# Antibody Fv design against an XRE family transcriptional regulator

The target was an XRE family transcriptional regulator from Enterobacterales.

Target sequence: MEPFNFKQFWLGMSKDERDAFAEEAGTTAHYIMTHTQRKTRMPKKRFIDQLFKACKKRKPNLTKQELVLFFY

Starting Fv, numbered sequentially along each chain: VH: QVQLVESGGGVVQPGRSLRLSCAASGFTFSDDVMHWVRQAPGKGLEWVAVIIDDLNFKYYADSVKGRFTISRDNSKNTLYLQMNSLRAEDTAVYYCARGYSTPDYYDKYLDIWGQGTMVTVSS VL: DIQMTQSPSTLSASVGDRVTITCRASQSIYDDLAWYQQKPGKAPKLLIYKASSLQSGVPLRFSGSGSGTEFTLTISSLQPDDFATYYCQQYYRGITFGQGTKVEIK

Computed backbone of the complex, before any changes:
């Protein structure tokens, strides 16, 4: 199983796209830029589920385990 | 007090199976990230496997993928390592260890370790 | 995989000496670095997490520093209880341990 590159996915979006993504994930673009894409914190289930929901809309073939593996 | 106690080690022939257990006490087992780490005689520490039950996530070192299975039984506060197709290079002391966590996130440094159980694989 | 290289492999020192052990990562791990102490026949014991944070119950003579790829563990005044093997561990991506540094009596 190959990890999904959430950092590349996130940094490849425009500012407006990042703001929309963060809102859909129930957080802020600042939080994602500062912590999530840098892997400084491994999220628990609630935040992983929110991130996955927002990722899945843009990457329909993504599995949750591929997303979790990025943070491991 | 918080404690992890491994059991199930022993001497087995190559190709055989062995199941290790790790009994947890003094903390809420179901919320924790659990690992197996091994140490061959006279050698350094080698990470083996992780289970994050909350995320339905298991991951293994390449050296054991397809042969070892990590699992847990929260009703018994017990972590398991099923070791199949054992090889001489699997000879080691096996430790279970707890990954640190807060209510909000997990880290992967290991704050609680068991005493270890010895597995010897030889003909 | 992120490789962790410790130096020296073995260090001889006397009680009271200042001891420094280094750990180098093959790529940046930010500050996701832990240090462990292990005595013969015993499990490892966590000393330092997040490169420089001292675990509860660990004597103040232990300190950690560094970020990115270069890290040090320092024992300011070596005590008899400190003769052991020390391991660094990265936890930025998966878990990788250094090969260990044995601190022996001179």
């Amino acid at each position: 199983m190959e990890p999904f590159n959430f950092k590349q996915f996130w940094l490849g979006m425009s500012k407006d796209e990042r703001d929309a993504f963060a809102e859909e994930a129930g957080t802020t673009a600042h939080y994602i830029m500062t912590h999530t894409q840098r892997k400084t914190r491994m999220p628990k289930k609630r935040f992983i589920d929110q991130l996955f929901k927002a990722c899945k809309k843009r990457k329909p073939n993504l599995t949750k385990q591929e997303l979790v593996l990025f943070f491991y | 007090q918080v404690q992890l106690v491994e059991s199930g080690g022993g001497v087995v022939q190559p190709g055989r199976s062995l199941r290790l257990s790790c009994a947890a006490s003094g903390f809420t087992f179901s919320d924790d990230v659990m690992h197996w780490v091994r140490q061959a005689p006279g050698k350094g520490l080698e990470w083996v496997a992780v289970i994050i039950d909350d995320l339905n996530f298991k991951y293994y070192a390449d050296s054991v993928k397809g042969r070892f299975t990590i699992s847990r039984d929260n009703s018994k506060n017990t972590l398991y390592l099923q070791m199949n197709s054992l090889r001489a290079e699997d000879t080691a002391v096996y430790y279970c260890a707890r990954g640190y966590s807060t209510p909000d996130y997990y880290d992967k440094y290991l704050d609680i370790w068991g005493q270890g159980t010895m597995v010897t694989v030889s003909s | 995989d992120i490789q962790m290289t410790q130096s020296p492999s073995t260090l001889s020192a006397s009680v009271g000496d200042r001891v420094t052990i280094t750990c180098r990562a093959s790529q940046s791990i930010y500050d996701d670095l832990a240090w462990y102490q292990q005595k013969p026949g015993k499990a490892p014991k966590l000393l330092i997490y997040k490169a420089s944070s001292l675990q509860s119950g660990v004597p103040l003579r232990f300190s950690g520093s560094g970020s990115g790829t270069e890290f040090t563990l320092t024992i300011s005044s070596l005590q008899p209880d400190d003769f052991a093997t020390y391991y660094c561990q990265q936890y930025y991506r998966g878990i990788t341990f250094g090969q260990g540094t044995k601190v022996e009596i001179k």

Nothing was measured in the lab: all structures and effects on binding are a model's predictions.

## The heavy-chain loops and their light-chain neighbours

The first trial made the heavy-chain swaps H:I52Q/H:D107T, and computed binding went up. In CDR-H2, H:I52 had rested against target M42 (target residues carry no prefix, while H: and L: mark the binder's chains). Glutamine instead lay against Y72 and hydrogen-bonded to it, a plausible match for a side chain that is both aromatic and polar. H:107 in CDR-H3 only grazed the target before and after, though its share of the gain was not isolated. Elsewhere, L:Y30 gained a hydrogen bond to K7. This variant became the working design.

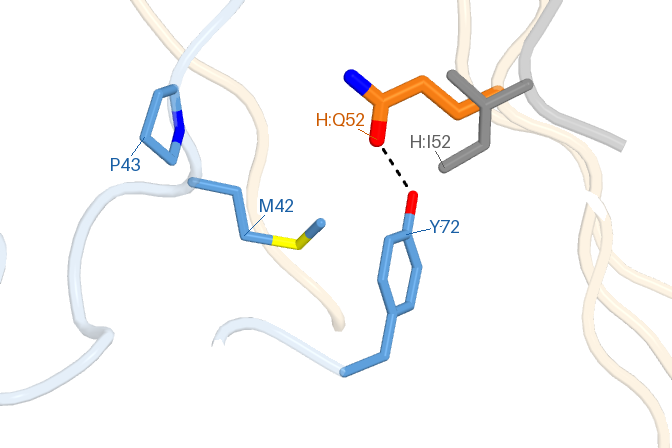
H:I52Q, with the old side chain in gray, the new one in orange and target M42, P43 and Y72 in blue. Dashes in these pictures mark polar contacts in a single prediction; some don't hold up in repeat predictions, and the text doesn't count them.

With H:Y105F/L:Y30K, the modelled interaction got weaker. Phenylalanine preserved the CDR-H3 contact with R41. In CDR-L1, however, lysine gave up the tyrosine's hydrogen bond to K7 and put a positive charge near K7 and R38. Repulsion was the likelier cause, although the missing hydroxyl at H:105 may also have mattered. Neither swap was kept.

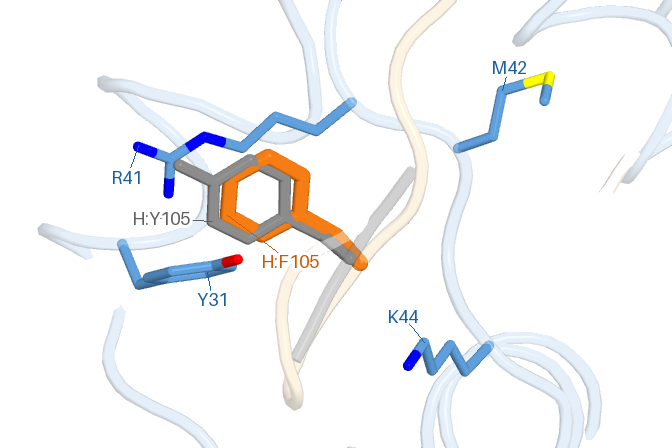
H:Y105F beside target Y31, R41, M42 and K44.

H:Y59W/H:T102I was predicted to diminish binding. Tryptophan stayed against L69 and also reached M1, while isoleucine retained the backbone hydrogen bond from H:102 to K44. The neighbouring H:P103 lost its backbone bond to K44 as H:S101 gained a bond to that lysine. These mixed changes did not clearly explain the decline, and the pair was dropped.

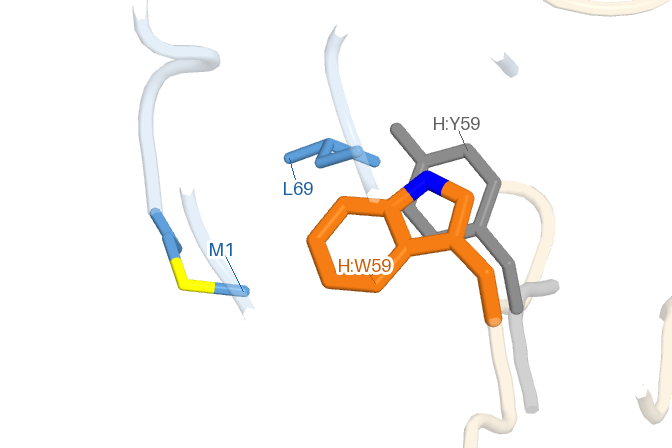
H:Y59W with target M1 and L69.

The next trial, H:T102A/L:D32T, was predicted to boost binding. Alanine held K44 through its backbone just as threonine had. In CDR-L1, the aspartate had only skimmed R38 and T40, whereas threonine settled against T40, perhaps helped by its methyl group. H:S101 also gained a hydrogen bond to K44, and L:Y92 came against R38. Either swap could have been responsible, and both entered the working design.

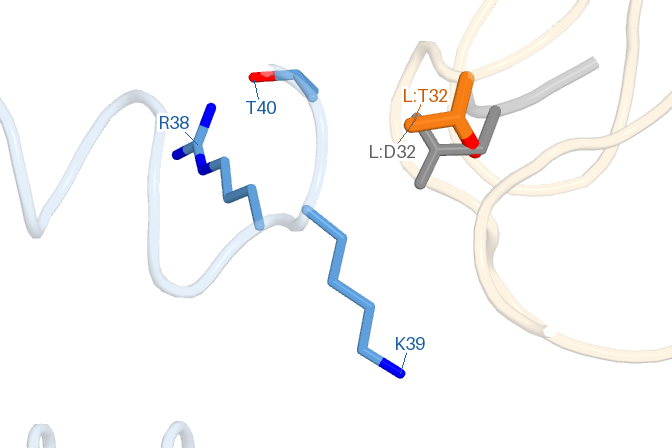
L:D32T next to target R38, K39 and T40.

## CDR-L3 and the edges of the site

H:S101G/L:Y92D/L:G94L left computed binding about the same. Glycine removed the serine's hydrogen bond to K44. In CDR-L3, aspartate exchanged the tyrosine's contacts with R38 and K39 for a salt bridge and a backbone hydrogen bond to K39. Leucine kept the backbone bond to Y72 and added side-chain contact there, while L:Y30 lost its bond to K7. Gains and losses may have cancelled, and the working design stayed as it was.

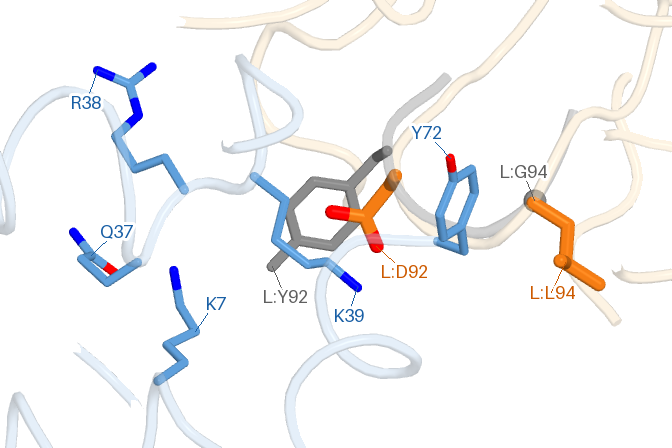
L:Y92D/L:G94L with target K7, R38, K39 and Y72.

After L:Y30M/L:Y92S, the modelled interaction was essentially unchanged. Methionine still leaned on R38 but no longer engaged K7. Serine, much shorter than the tyrosine that had met R38 and K39, only brushed K39. The swaps were not adopted, but they suggested that neither aromatic ring was essential.

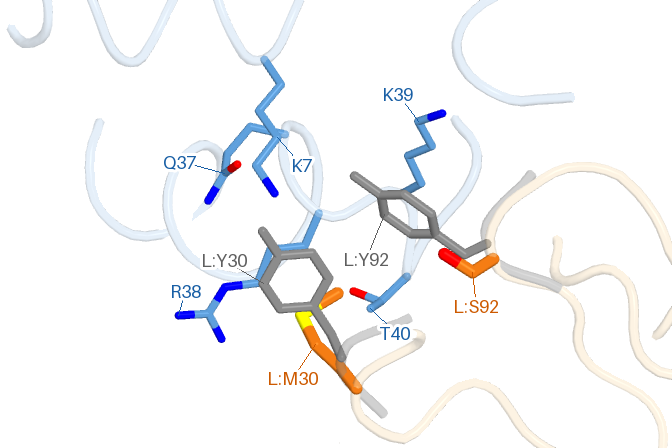
L:Y30M/L:Y92S among target K7, R38, K39 and T40.

H:V33L/L:G94D made no appreciable difference to predicted binding. H:33 in CDR-H1 remained at the fringe of Y72. Aspartate at L:94 lost the glycine's backbone-to-backbone hydrogen bond with Y72, while H:Y59 came into contact with that tyrosine. The bond therefore seemed dispensable or readily compensated. The pair was set aside.

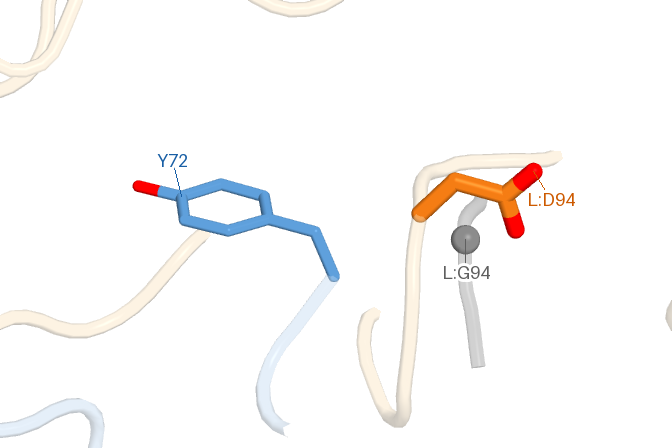
L:G94D beside target Y72.

With H:L55V/L:Y92H/L:R93K, computed binding went up. In CDR-H2, valine sat against the helical residues K45, I48 and V68 as leucine had, and kept the backbone hydrogen bond to Q65. Histidine stayed against K39 and replaced the tyrosine's packing at R38 with a hydrogen bond to that residue's backbone. L:93 remained marginal to K39 and Y72. The histidine's bond was the most visible explanation, since a loop can expose backbone groups to a polar ring, but no swap was tested alone. All three were carried into the working design.

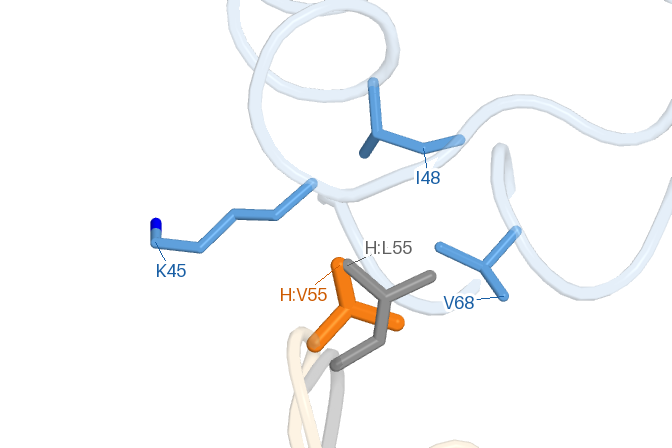
H:L55V with target K45, I48 and V68.

## CDR-H3 and CDR-L1 along the basic loop

Computed binding fell sharply with H:S101G/H:Y105K. Glycine lost the hydrogen bond to K44 and had no lasting contact with the target. Lysine still lay along R41, as the tyrosine had, but now brought like charges together. Because H:S101G had appeared in an earlier trial without a net cost, suspicion fell mainly on putting a cation where an aromatic ring had met the arginine. Both swaps were discarded.

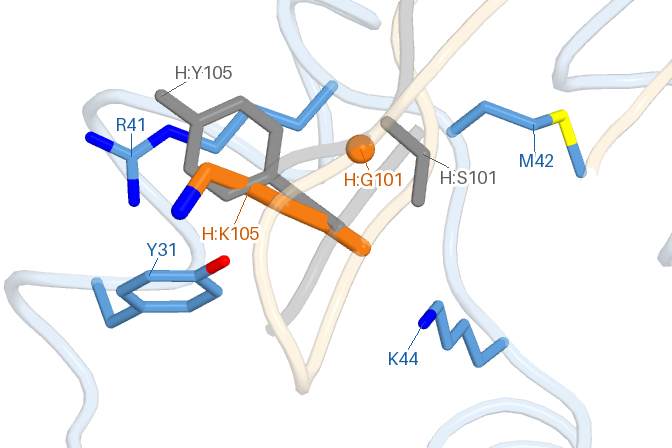
H:S101G/H:Y105K near target Y31, R41, M42 and K44.

H:K108R/L:Y30I weakened the modelled interaction. Arginine reproduced the lysine's contacts with M42 and Y72 and its hydrogen bond to the F71 backbone. Isoleucine stayed against R38 but could not bond to K7. H:Q52 also lost a hydrogen bond to the P43 backbone that it made in the working design. Losing the K7 bond had been tolerated before, so the bulkier arginine may have fitted less well, though its contacts did not show it. The working design was retained.

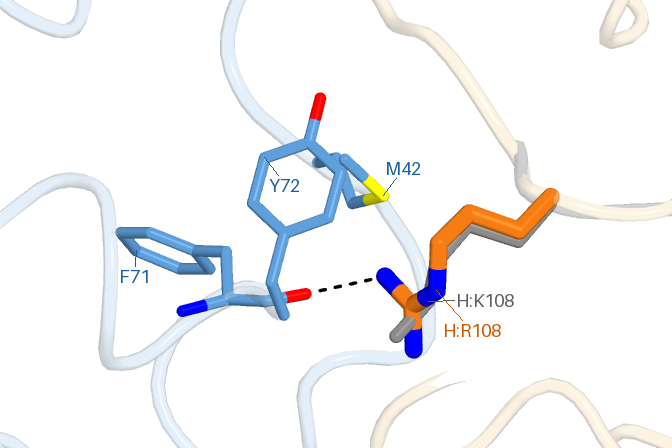
H:K108R with target M42, F71 and Y72.

For L:Y30Q/L:G94L, predicted binding held roughly steady. Glutamine remained against R38 and bonded to its backbone instead of to K7. Leucine again added contact with Y72 while preserving the backbone bond. The bonds from H:Q52 to P43 and from L:H92 to R38 disappeared, suggesting that neither was indispensable when others could form. Neither swap was taken forward.

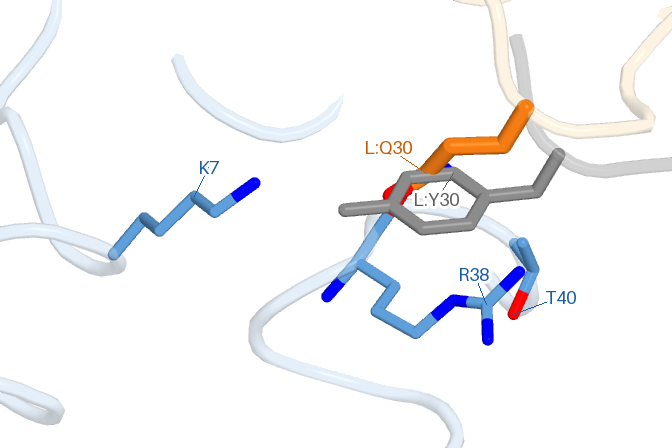
L:Y30Q beside target K7, R38 and T40.

## The heavy chain around K45, V68 and Y72

H:V33Y/H:D54W sent computed binding down. Tyrosine reached M42 and Y72, where valine had hardly made contact. Tryptophan covered K45 and I48 but gave up the aspartate's hydrogen bond to the K45 backbone, along with a negative charge beside that lysine. H:Q52 lost its bonds to both P43 and Y72. The extra bulk apparently did not repay the lost polar interactions, and the pair was rejected.

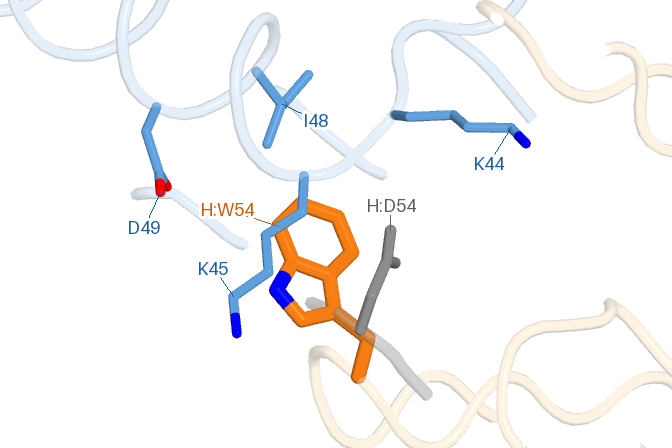
H:D54W among target K44, K45, I48 and D49.

The modelled interaction got much weaker with H:A102S/H:K108Y. Serine kept the backbone bond to K44, like every residue tried at H:102. Tyrosine at H:108 still met M42 but lost the lysine's contact with Y72 and its bond to the F71 backbone. H:V50 also parted from Y72. A slender, flexible amine probably suited this spot at the end of the target chain better than a rigid ring. The working design did not change.

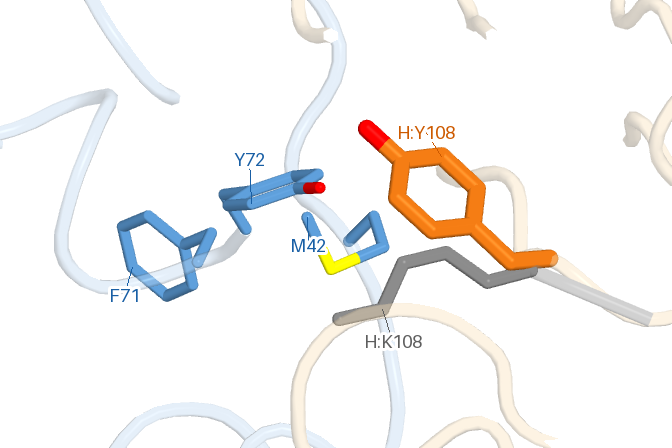
H:K108Y next to target M42, F71 and Y72.

H:D54I/H:S101Y was predicted to diminish binding greatly. Isoleucine touched K44, K45 and I48 but lacked the aspartate's bond to the K45 backbone, and tyrosine lay against K44 without the serine's hydrogen bond. H:V55 shifted from K45 and I48 toward K64 and Q65. As with tryptophan at H:54, nonpolar contact seemed a poor substitute for polar partners beside these lysines. Neither swap was kept.

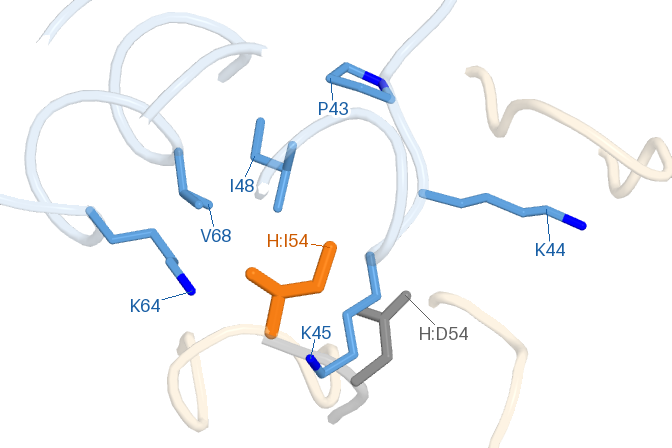
H:D54I with target K44, K45, I48, K64 and V68.

With H:F57Y/H:Y105L, computed binding dropped steeply. The CDR-H2 phenylalanine had nestled against V68, L69 and Y72, whereas tyrosine met Q65 and V68, perhaps because its hydroxyl fitted poorly in the hydrophobic patch. H:Q52 lost its bonds to P43 and Y72, and H:D54 its bond to K45. Leucine still contacted R41 but offered it no aromatic face. Either swap could have been costly, and both were dropped.

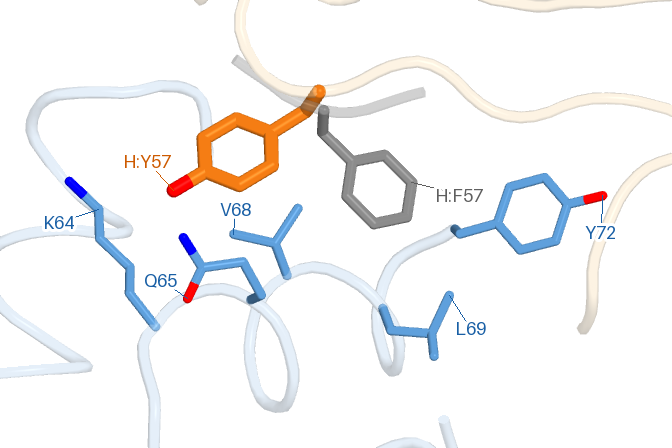
H:F57Y beside target Q65, V68, L69 and Y72.

H:F57L/H:Y105L made the modelled interaction far weaker. The swaps removed the rings that had faced V68, L69 and Y72 on one side and R41 on the other. The complex could not be placed reliably, so there were no new contacts to interpret. Since both H:57 variants also carried H:Y105L, the two positions could not be separated. This pair was also discarded.

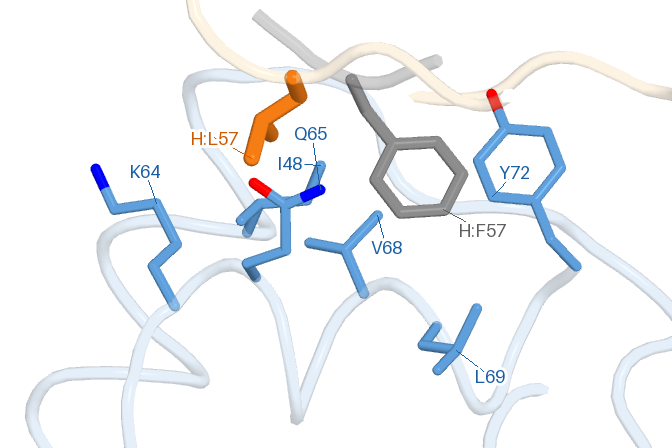
H:F57L with target I48, Q65, V68, L69 and Y72.

## The interface as a whole

The best design was the working design from the eighth trial, carrying H:I52Q/H:L55V/H:T102A/H:D107T/L:D32T/L:Y92H/L:R93K. Its predicted binding was far stronger than that of the starting Fv, and its interface was modelled with confidence.

Final sequence: VH: QVQLVESGGGVVQPGRSLRLSCAASGFTFSDDVMHWVRQAPGKGLEWVAVIQDDVNFKYYADSVKGRFTISRDNSKNTLYLQMNSLRAEDTAVYYCARGYSAPDYYTKYLDIWGQGTMVTVSS VL: DIQMTQSPSTLSASVGDRVTITCRASQSIYDTLAWYQQKPGKAPKLLIYKASSLQSGVPLRFSGSGSGTEFTLTISSLQPDDFATYYCQQYHKGITFGQGTKVEIK

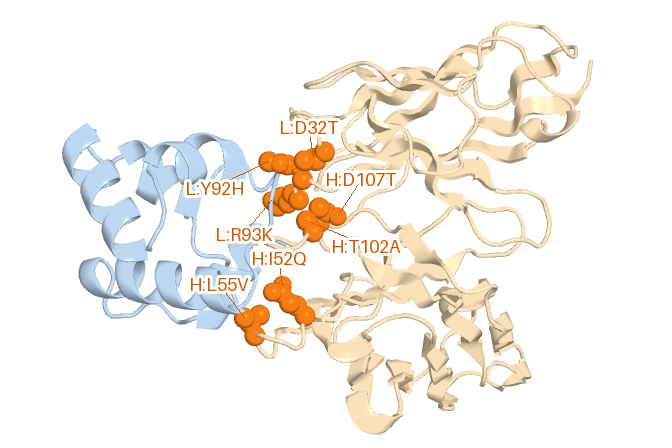
The whole final complex, with the target in pale blue, the binder in pale orange and side chains that differ from the start as orange spheres.

Around target Y72, the predictions favored a mixture of nonpolar contact and hydrogen bonds. H:F57 covered V68, L69 and Y72, flanked by H:V50, H:V55 and H:Y59. Glutamine at H:52 bonded to Y72, and lysine at H:108 spanned M42 and Y72 while bonding to the F71 backbone.

Along the basic stretch from R38 to K45, they favored an aromatic residue at H:105 against R41, aspartate at H:54 beside K45, and small residues at H:101 and H:102 near K44. Backbone bonds from H:A102 and H:P103 to K44, and from H:Y106 to M42, held CDR-H3 along this loop. Threonine at L:32 and histidine at L:92 belonged to favored combinations, though L:92, like L:30 and L:94, tolerated several side chains.

Because swaps always came in groups, the preferences at single positions remained inferences. The predictions argued against new positive charges beside K7, R38 or R41, against hydrophobic replacements for H:D54, and against disturbing H:F57, H:Y105 or H:K108. They did not reward extra bulk in the heavy chain when it came at the cost of hydrogen bonds.